The target is a DUF1818 domain-containing protein from Synechococcus, and the binder is a 113-residue nanobody (VHH).

Target sequence: MNSTTSTLPPNCWPSPAPLQREGDGWRLAVDPAKPFVAMVGGENWACELRAAELQALCHGVTLLVRQHCAIAEQLMAEESITINHESRGLWIELSGTAASWSLRFLLEPEADRGCEGAWSAQASPRLAMALQQLDGSGTLQH

Starting nanobody: DVQLQASGGGSVQAGGSLRLSCVASQNLGEEWVFGWYRQVPGSQRERVALIGSSFTKYAGSVEGRFTISRDNAKNSIYLQMNNLKPEDSAVYYCRAMSGSSYWGQGTQVTVSS

This is the structural model for those sequences.
Amino acid sequence: MNSTTSTLPPNCWPSPAPLQREGDGWRLAVDPAKPFVAMVGGENWACELRAAELQALCHGVTLLVRQHCAIAEQLMAEESITINHESRGLWIELSGTAASWSLRFLLEPEADRGCEGAWSAQASPRLAMALQQLDGSGTLQH
Amino acid sequence: DVQLQASGGGSVQAGGSLRLSCVASQNLGEEWVFGWYRQVPGSQRERVALIGSSFTKYAGSVEGRFTISRDNAKNSIYLQMNNLKPEDSAVYYCRAMSGSSYWGQGTQVTVSS
Repeated sequence: MNSTTSTLPPNCWPSPAPLQREGDGWRLAVDPAKPFVAMVGGENWACELRAAELQALCHGVTLLVRQHCAIAEQLMAEESITINHESRGLWIELSGTAASWSLRFLLEPEADRGCEGAWSAQASPRLAMALQQLDGSGTLQH
Repeated sequence: DVQLQASGGGSVQAGGSLRLSCVASQNLGEEWVFGWYRQVPGSQRERVALIGSSFTKYAGSVEGRFTISRDNAKNSIYLQMNNLKPEDSAVYYCRAMSGSSYWGQGTQVTVSS
């Protein structure tokens, strides 16, 4: 968030600072100064994302988690659900039961790249929380 | 609070079709999930169908015969019921879910053999 910025000397009010977050089975790094502003990863994989792709990931994951939460009480303990969201070439899926669910995504190939990733059921809720905090902090809005 | 108004119930013979409608009192965002449920006297309400922004889910007993749909411009959710059977007779309720949950009034469906 840049709410403290004012009319200034050229070097006083930087862009949002780089950040790194990680937990068991997930990693997230954001540096708005880079052409690929984000790196997301799991235990054995990582993928770089452009600003628009990171924004789509944050929005889609938040949306899927909210939808899952809205229906979780309606699922029997062993009942599984699979829900998805697609935006800007980024496809995201949430799959699992009320208590144990995982996230994965596929970035459709553009002219020269694509990627995909998946998080374990243990990592997915914490990764989702980190993405939601990132969006809520204004780091993606510059 | 969200108000939901369900309608479209009625009586039909087995094999017939009905379309239920549910109108929400306000425009609801893409994070909302809607459902149709039904209840026979003396039983608990059972889930019939769910619809989110990009998914649907059906009870096994209605899959292939019922279709849930959503028209955001009209703040409306529908249940198209085809090939109705006597066991589909029930009071049908719509529901909107986002963290809180809101129910519409029931609409009676009666299918005679």

The site spans a target helix carrying H59, L63, Q67, I71 and Q74, a loop with E79, and a strand with I81, I83 and N84. Binder V33, L50 and F55 gather around target I71, with polar contacts on either side. Numbering is sequential along each chain, not by an antibody scheme. All structures and outcomes are computed, and none has been tested experimentally.

## Round 1: V33T/S54R

Set against the starting design, our first incumbent, V33T/S54R shows far inferior predicted binding. Binder V33 in CDR1 rests on target Q67 and I71, while S54 in CDR2 hydrogen-bonds to the target's N84 backbone. The variant cannot be placed reliably, and either added polarity or added bulk could be responsible.

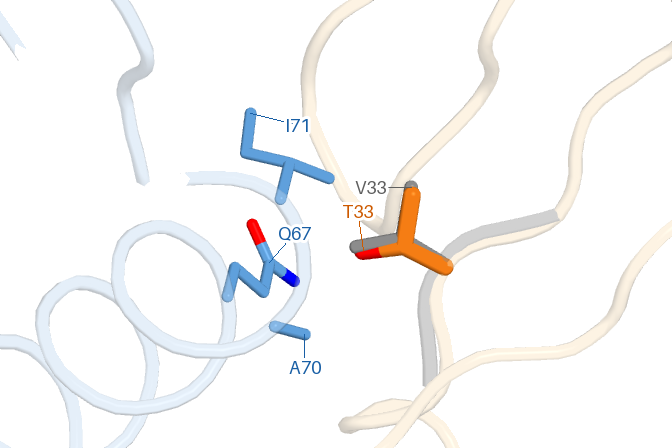
V33T overlaid on the earlier pose, with the old side chain gray, the new one orange, and target Q67, A70 and I71 blue. In every panel, a dashed line is a polar contact in that particular model; the discussion ignores those that don't recur across predictions.

## Round 2: E31N/F55S

Applied to the incumbent, E31N/F55S strongly disfavors modelled binding. No dependable pose emerges. Binder E31 only grazes the target, whereas F55 lies against target I71, I81 and I83. Removing the aromatic ring from that hydrophobic patch is the likelier cause, though it is not tested alone.

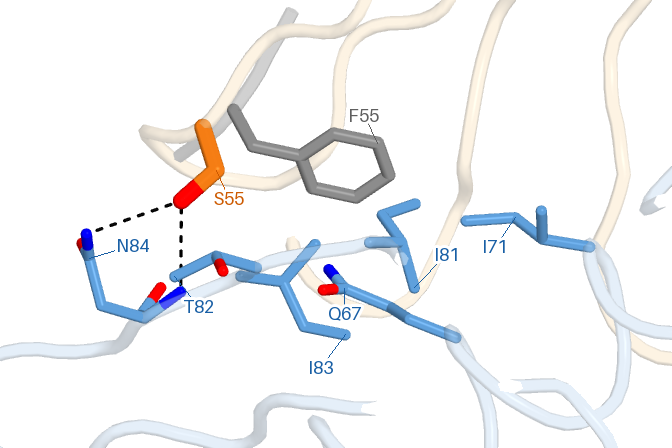
F55S beside target I71, I81 and I83.

## Round 3: E31D/G99A

Predicted binding strength for E31D/G99A is higher than for the incumbent, and both replacements carry forward. Binder D31 packs against target R66 and forms a salt bridge that E31 lacked, suggesting that the shorter acid positions its charge better. The backbone hydrogen bond to target Q67 passes from binder E30 to S53. Binder position 99 in CDR3 makes no lasting contact either way, but an indirect contribution remains possible.

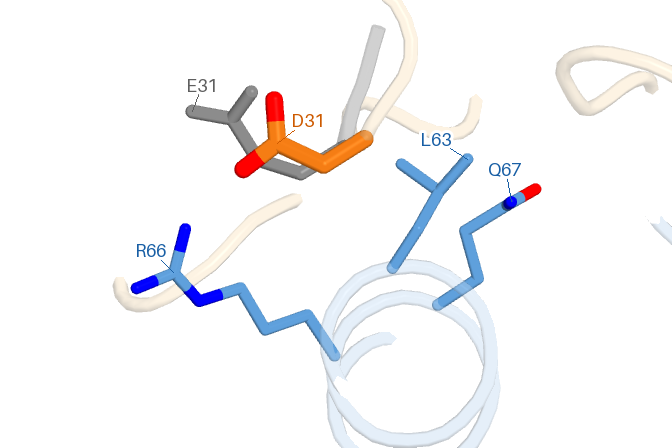
E31D beside target L63, R66 and Q67.

## Round 4: S53L/S98F

Built from the incumbent, S53L/S98F is predicted to be much the weaker binder. Leucine lacks serine's hydroxyl, and binder position 53 loses its hydrogen bonds to target Q67. Binder E30 also lets go of target H59 and L63. F98, like the serine before it, merely brushes target A70, so its ring seems to offer no compensation.

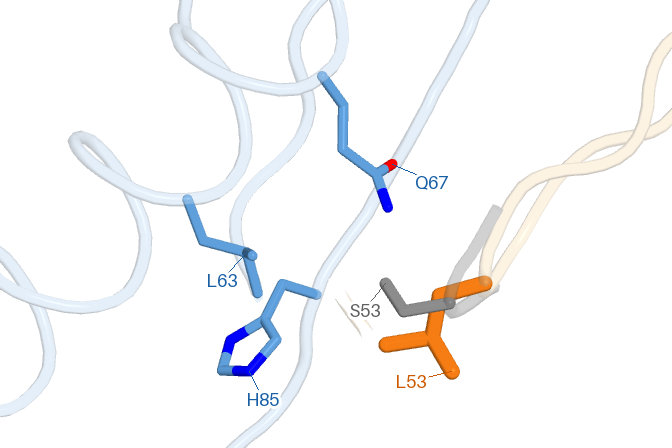
S53L beside target L63, Q67 and H85.

## Round 5: D31N/L50V

The computed outcome for D31N/L50V, relative to the incumbent, is a large loss. Asparagine removes the charge that pairs with target R66, and valine shortens a side chain that reaches target I71. Either could matter, and there is no trustworthy pose to inspect.

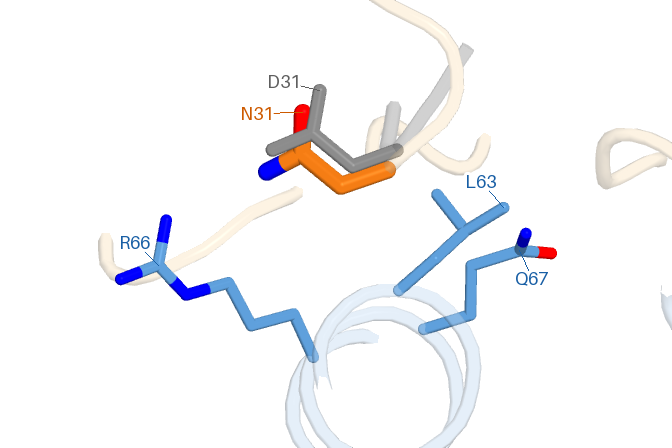
D31N beside target L63, R66 and Q67.

## Round 6: M97L

For M97L, predicted binding improves, making it the incumbent. Binder M97 only skims target A70, I71 and Q74, while L97 settles against target Q74. The branched, less flexible leucine may fit this end of the helix more snugly.

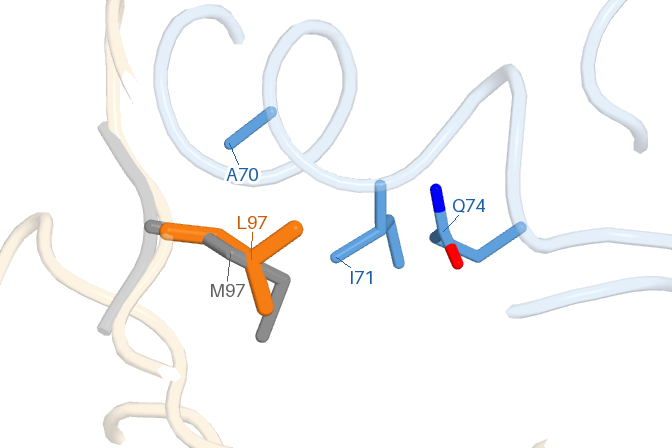
M97L beside target A70, I71 and Q74.

## Round 7: G52F/L97M

Compared with the incumbent, G52F/L97M is far inferior in modelled binding. Its placement is uncertain. L97M undoes the previous gain, and G52F introduces a large ring near target Q67, where there may be little room for a side chain.

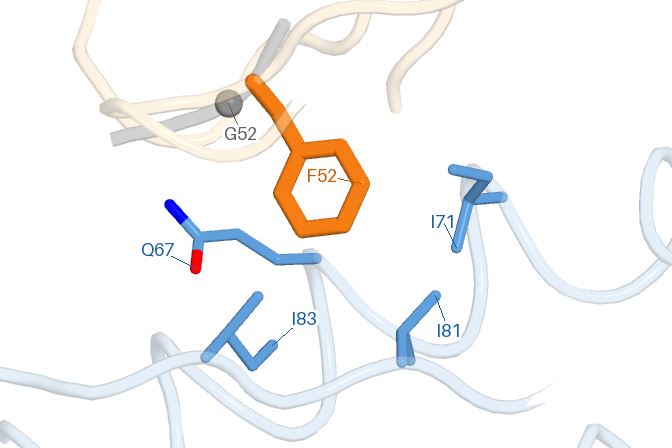
G52F beside target Q67, I71, I81 and I83.

## Round 8: L50I/L97I

Applied to the incumbent, L50I/L97I is predicted to disfavor binding heavily. Binder position 97 trades target Q74 for A70, and I50 packs against target I71, which L50 only grazes in this comparison. Binder V33 and Y37 gain packing too, so the contacts do not explain the drop.

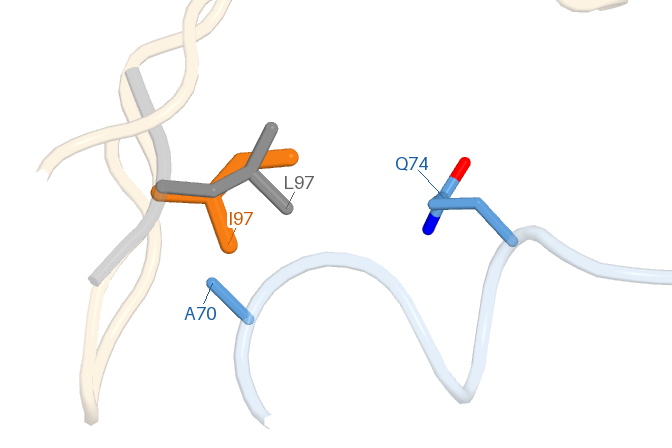
L97I beside target A70 and Q74.

## Round 9: E30R

Computed binding strength for E30R is far lower than for the incumbent. Binder E30 hydrogen-bonds to target H59, leans on target L63 and here again shows its backbone bond to target Q67. Arginine alone leaves no convincing pose, perhaps through its length, its positive charge or both.

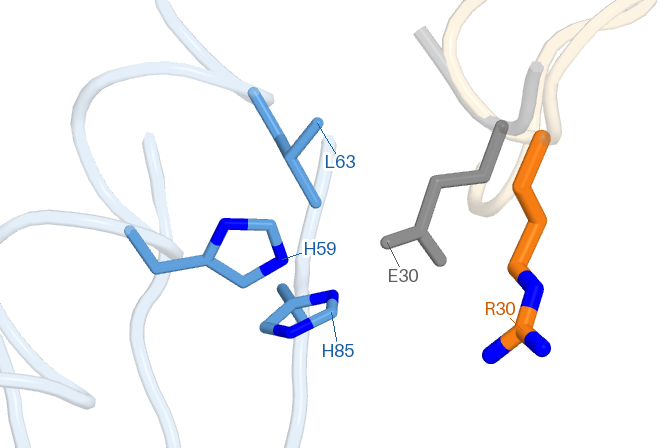
E30R overlaid on the earlier pose, with target H59, L63 and H85.

## Round 10: S54T/K57I

S54T/K57I is expected to bind much more weakly than the incumbent. Binder position 54 leaves the target's N84 backbone for target L63 and L64. Binder I57 keeps target I81 but lacks lysine's salt bridge to target E79 and hydrogen bond to the S80 backbone. Together these changes appear to loosen the hold on the strand and loop.

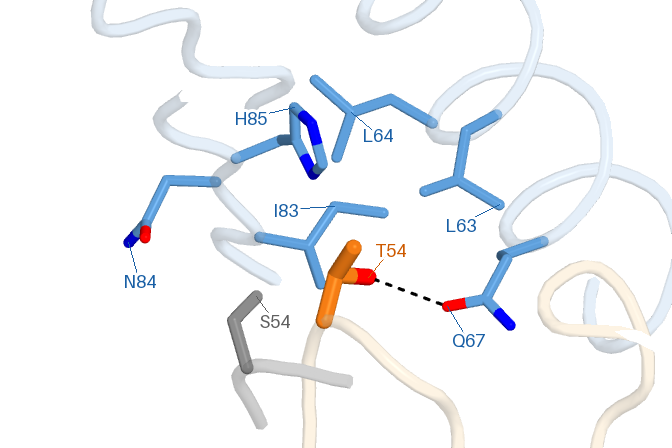
S54T beside target L63, L64 and N84.

## Round 11: K57L/S98G

The predicted outcome for K57L/S98G is a gain over the incumbent, and both replacements are kept. Binder L57 packs against target E79 and I81 without lysine's polar bonds, and position 98 still only brushes target A70. Binder F55 loses target I81, and binder L97 loses target Q74. These contacts do not account for the gain, and neither replacement can be credited alone.

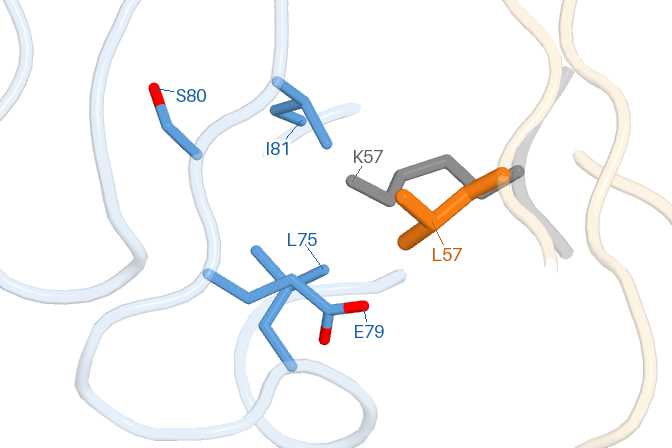
K57L beside target L75, E79, S80 and I81.

## Round 12: D31S/L97P

For D31S/L97P, modelled binding deteriorates sharply from the incumbent. The variant finds no reliable position on the target. Serine cannot reproduce the salt bridge to target R66, and proline may distort CDR3, even though binder L97 now touches the target only lightly.

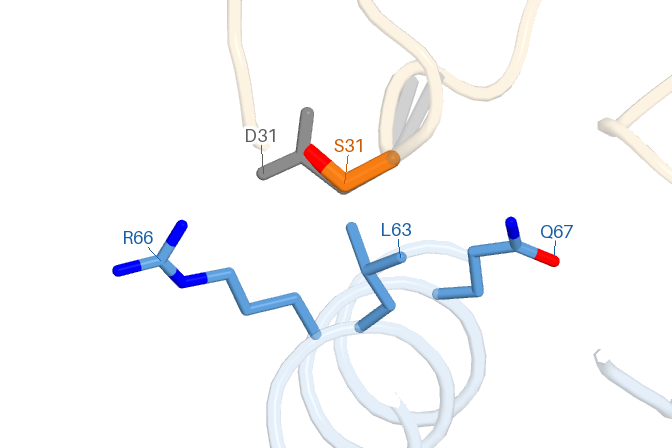
D31S beside target L63, R66 and Q67.

## Round 13: D31L/S53T

Set against the incumbent, D31L/S53T has inferior predicted binding. Binder L31 still packs against target R66 but cannot pair with its charge, and T53 loses serine's hydrogen bonds to target Q67. A regained backbone bond from binder E30 to that glutamine apparently does not make up the difference.

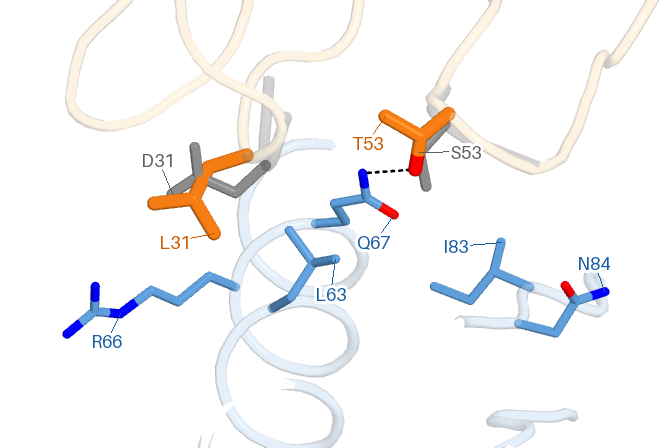
D31L/S53T beside target L63, R66 and Q67.

## Round 14: D31R/L97I

Applied to the incumbent, D31R/L97I strongly disfavors computed binding. The pose shifts, with binder R31 leaving target R66 for Q67 and H85, and binder I97 meeting target Q67 and I71. Binder E30 loses target H59 and L63. Repulsion between the arginines is plausible, although L97I also features in the loss of round 8.

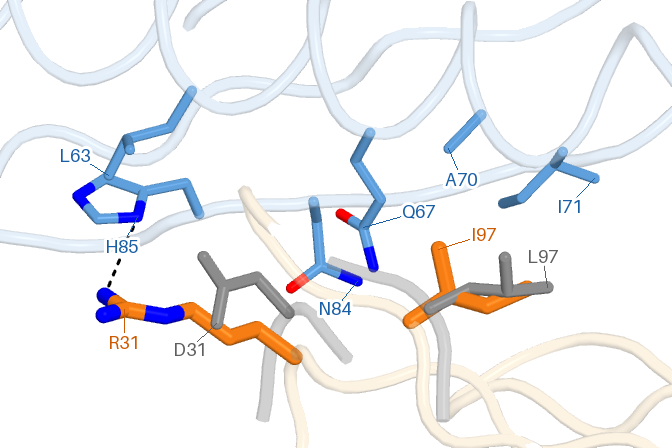
D31R/L97I with the old binder overlaid on the new pose, beside target Q67, I71 and H85.

## Round 15: L57I

Predicted binding strength for L57I is lower than for the incumbent. Binder I57 retains target I81 but loses target E79, as in round 10. Packing also lapses between binder D31 and target L63, and between binder S54 and target N84. Since the side chains are isomers, branching next to the backbone probably suits this spot less well.

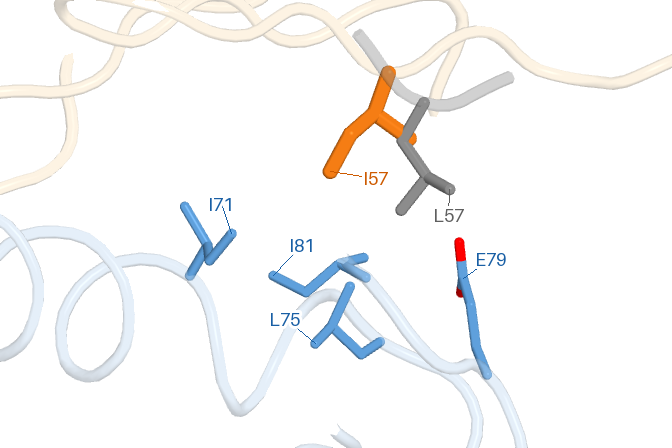
L57I beside target L75, E79 and I81.

## Round 16: G52L/S54T

Built from the incumbent, G52L/S54T is modelled as by far the weaker binder. Binder L52 adds packing against target Q67 and I71, but T54 loses target N84 and has no stable partner. Hydrogen bonds from binder E30 to target H59 and from the binder's S53 backbone to target Q67 also disappear. The added bulk may displace these polar contacts.

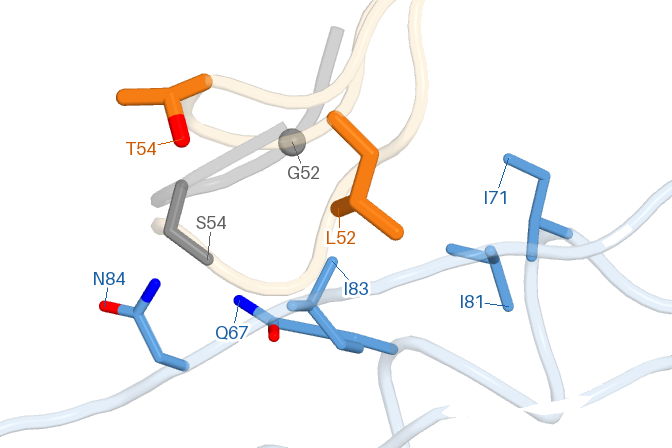
G52L/S54T beside target Q67, I71 and N84.

## Round 17: E30Q

The computed outcome for E30Q is a wash, so the incumbent stays. Binder Q30 keeps target L63 and exchanges the hydrogen bond to target H59 for a backbone bond to target Q67. Read alongside E30R, this suggests that the negative charge is dispensable, while a longer, positive side chain is poorly tolerated.

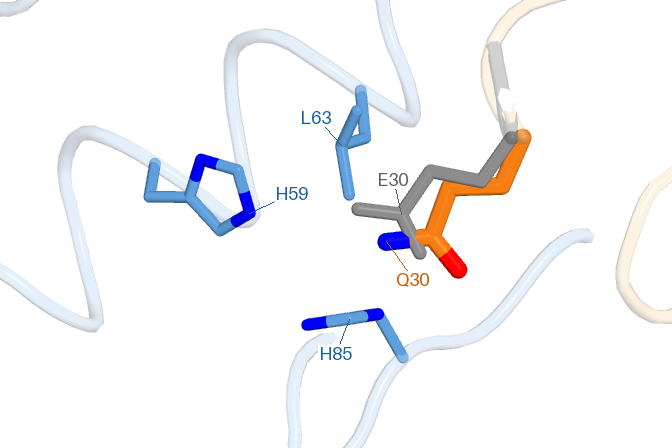
E30Q beside target H59, L63 and H85.

## Round 18: V33L/L50S

For V33L/L50S, predicted binding deteriorates greatly from the incumbent. Both original binder residues press against target I71, and the variant yields no credible pose. Leucine may crowd that contact from one side while serine removes hydrophobic cover from the other.

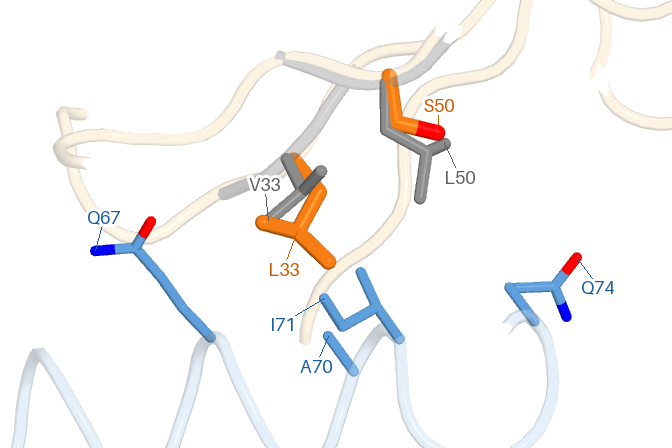
V33L/L50S overlaid on the earlier pose, with target Q67, A70, I71 and Q74.

## The resulting design

The best design comes from round 11 and carries E31D/K57L/M97L/S98G/G99A. Its predicted binding is far better than that of the start, and its interface is modelled with confidence.

Final nanobody: DVQLQASGGGSVQAGGSLRLSCVASQNLGEDWVFGWYRQVPGSQRERVALIGSSFTLYAGSVEGRFTISRDNAKNSIYLQMNNLKPEDSAVYYCRALGASSYWGQGTQVTVSS

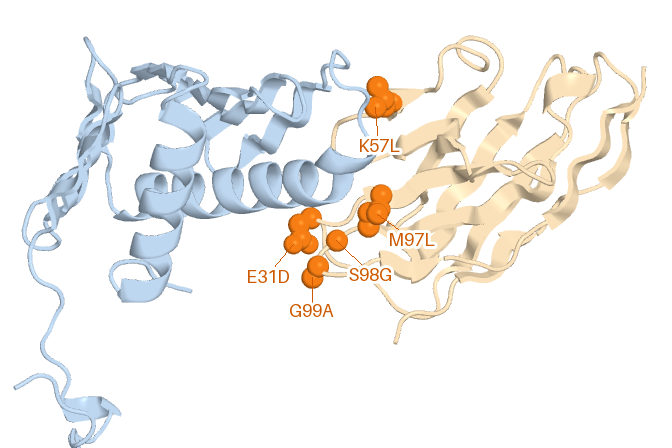
The final complex, with the target pale blue, the binder pale orange and side chains that differ from the start as orange spheres.

## What this target wants

The predictions favor a hydrophobic center, with binder V33, L50 and F55 around target I71. Along the helix they favor aspartate at binder position 31 for target R66, serine at 53 for target Q67, and glutamate or glutamine at 30 against target L63. At the strand and loop they favor binder S54 bonded to the target's N84 backbone, and L57 against target E79 and I81. Leucine is also preferred to methionine at binder position 97. Binder Y37, R47 and R95 hydrogen-bond to target Q74, and R47 pairs with target E79, but these positions are never varied.

Single replacements argue against arginine at binder position 30 and isoleucine at 57. With less certainty, because the evidence comes from paired replacements, the predictions also disfavor bulk at binder positions 52 to 54, loss of the acid at 31, isoleucine or proline at 97, and small polar residues in the hydrophobic center.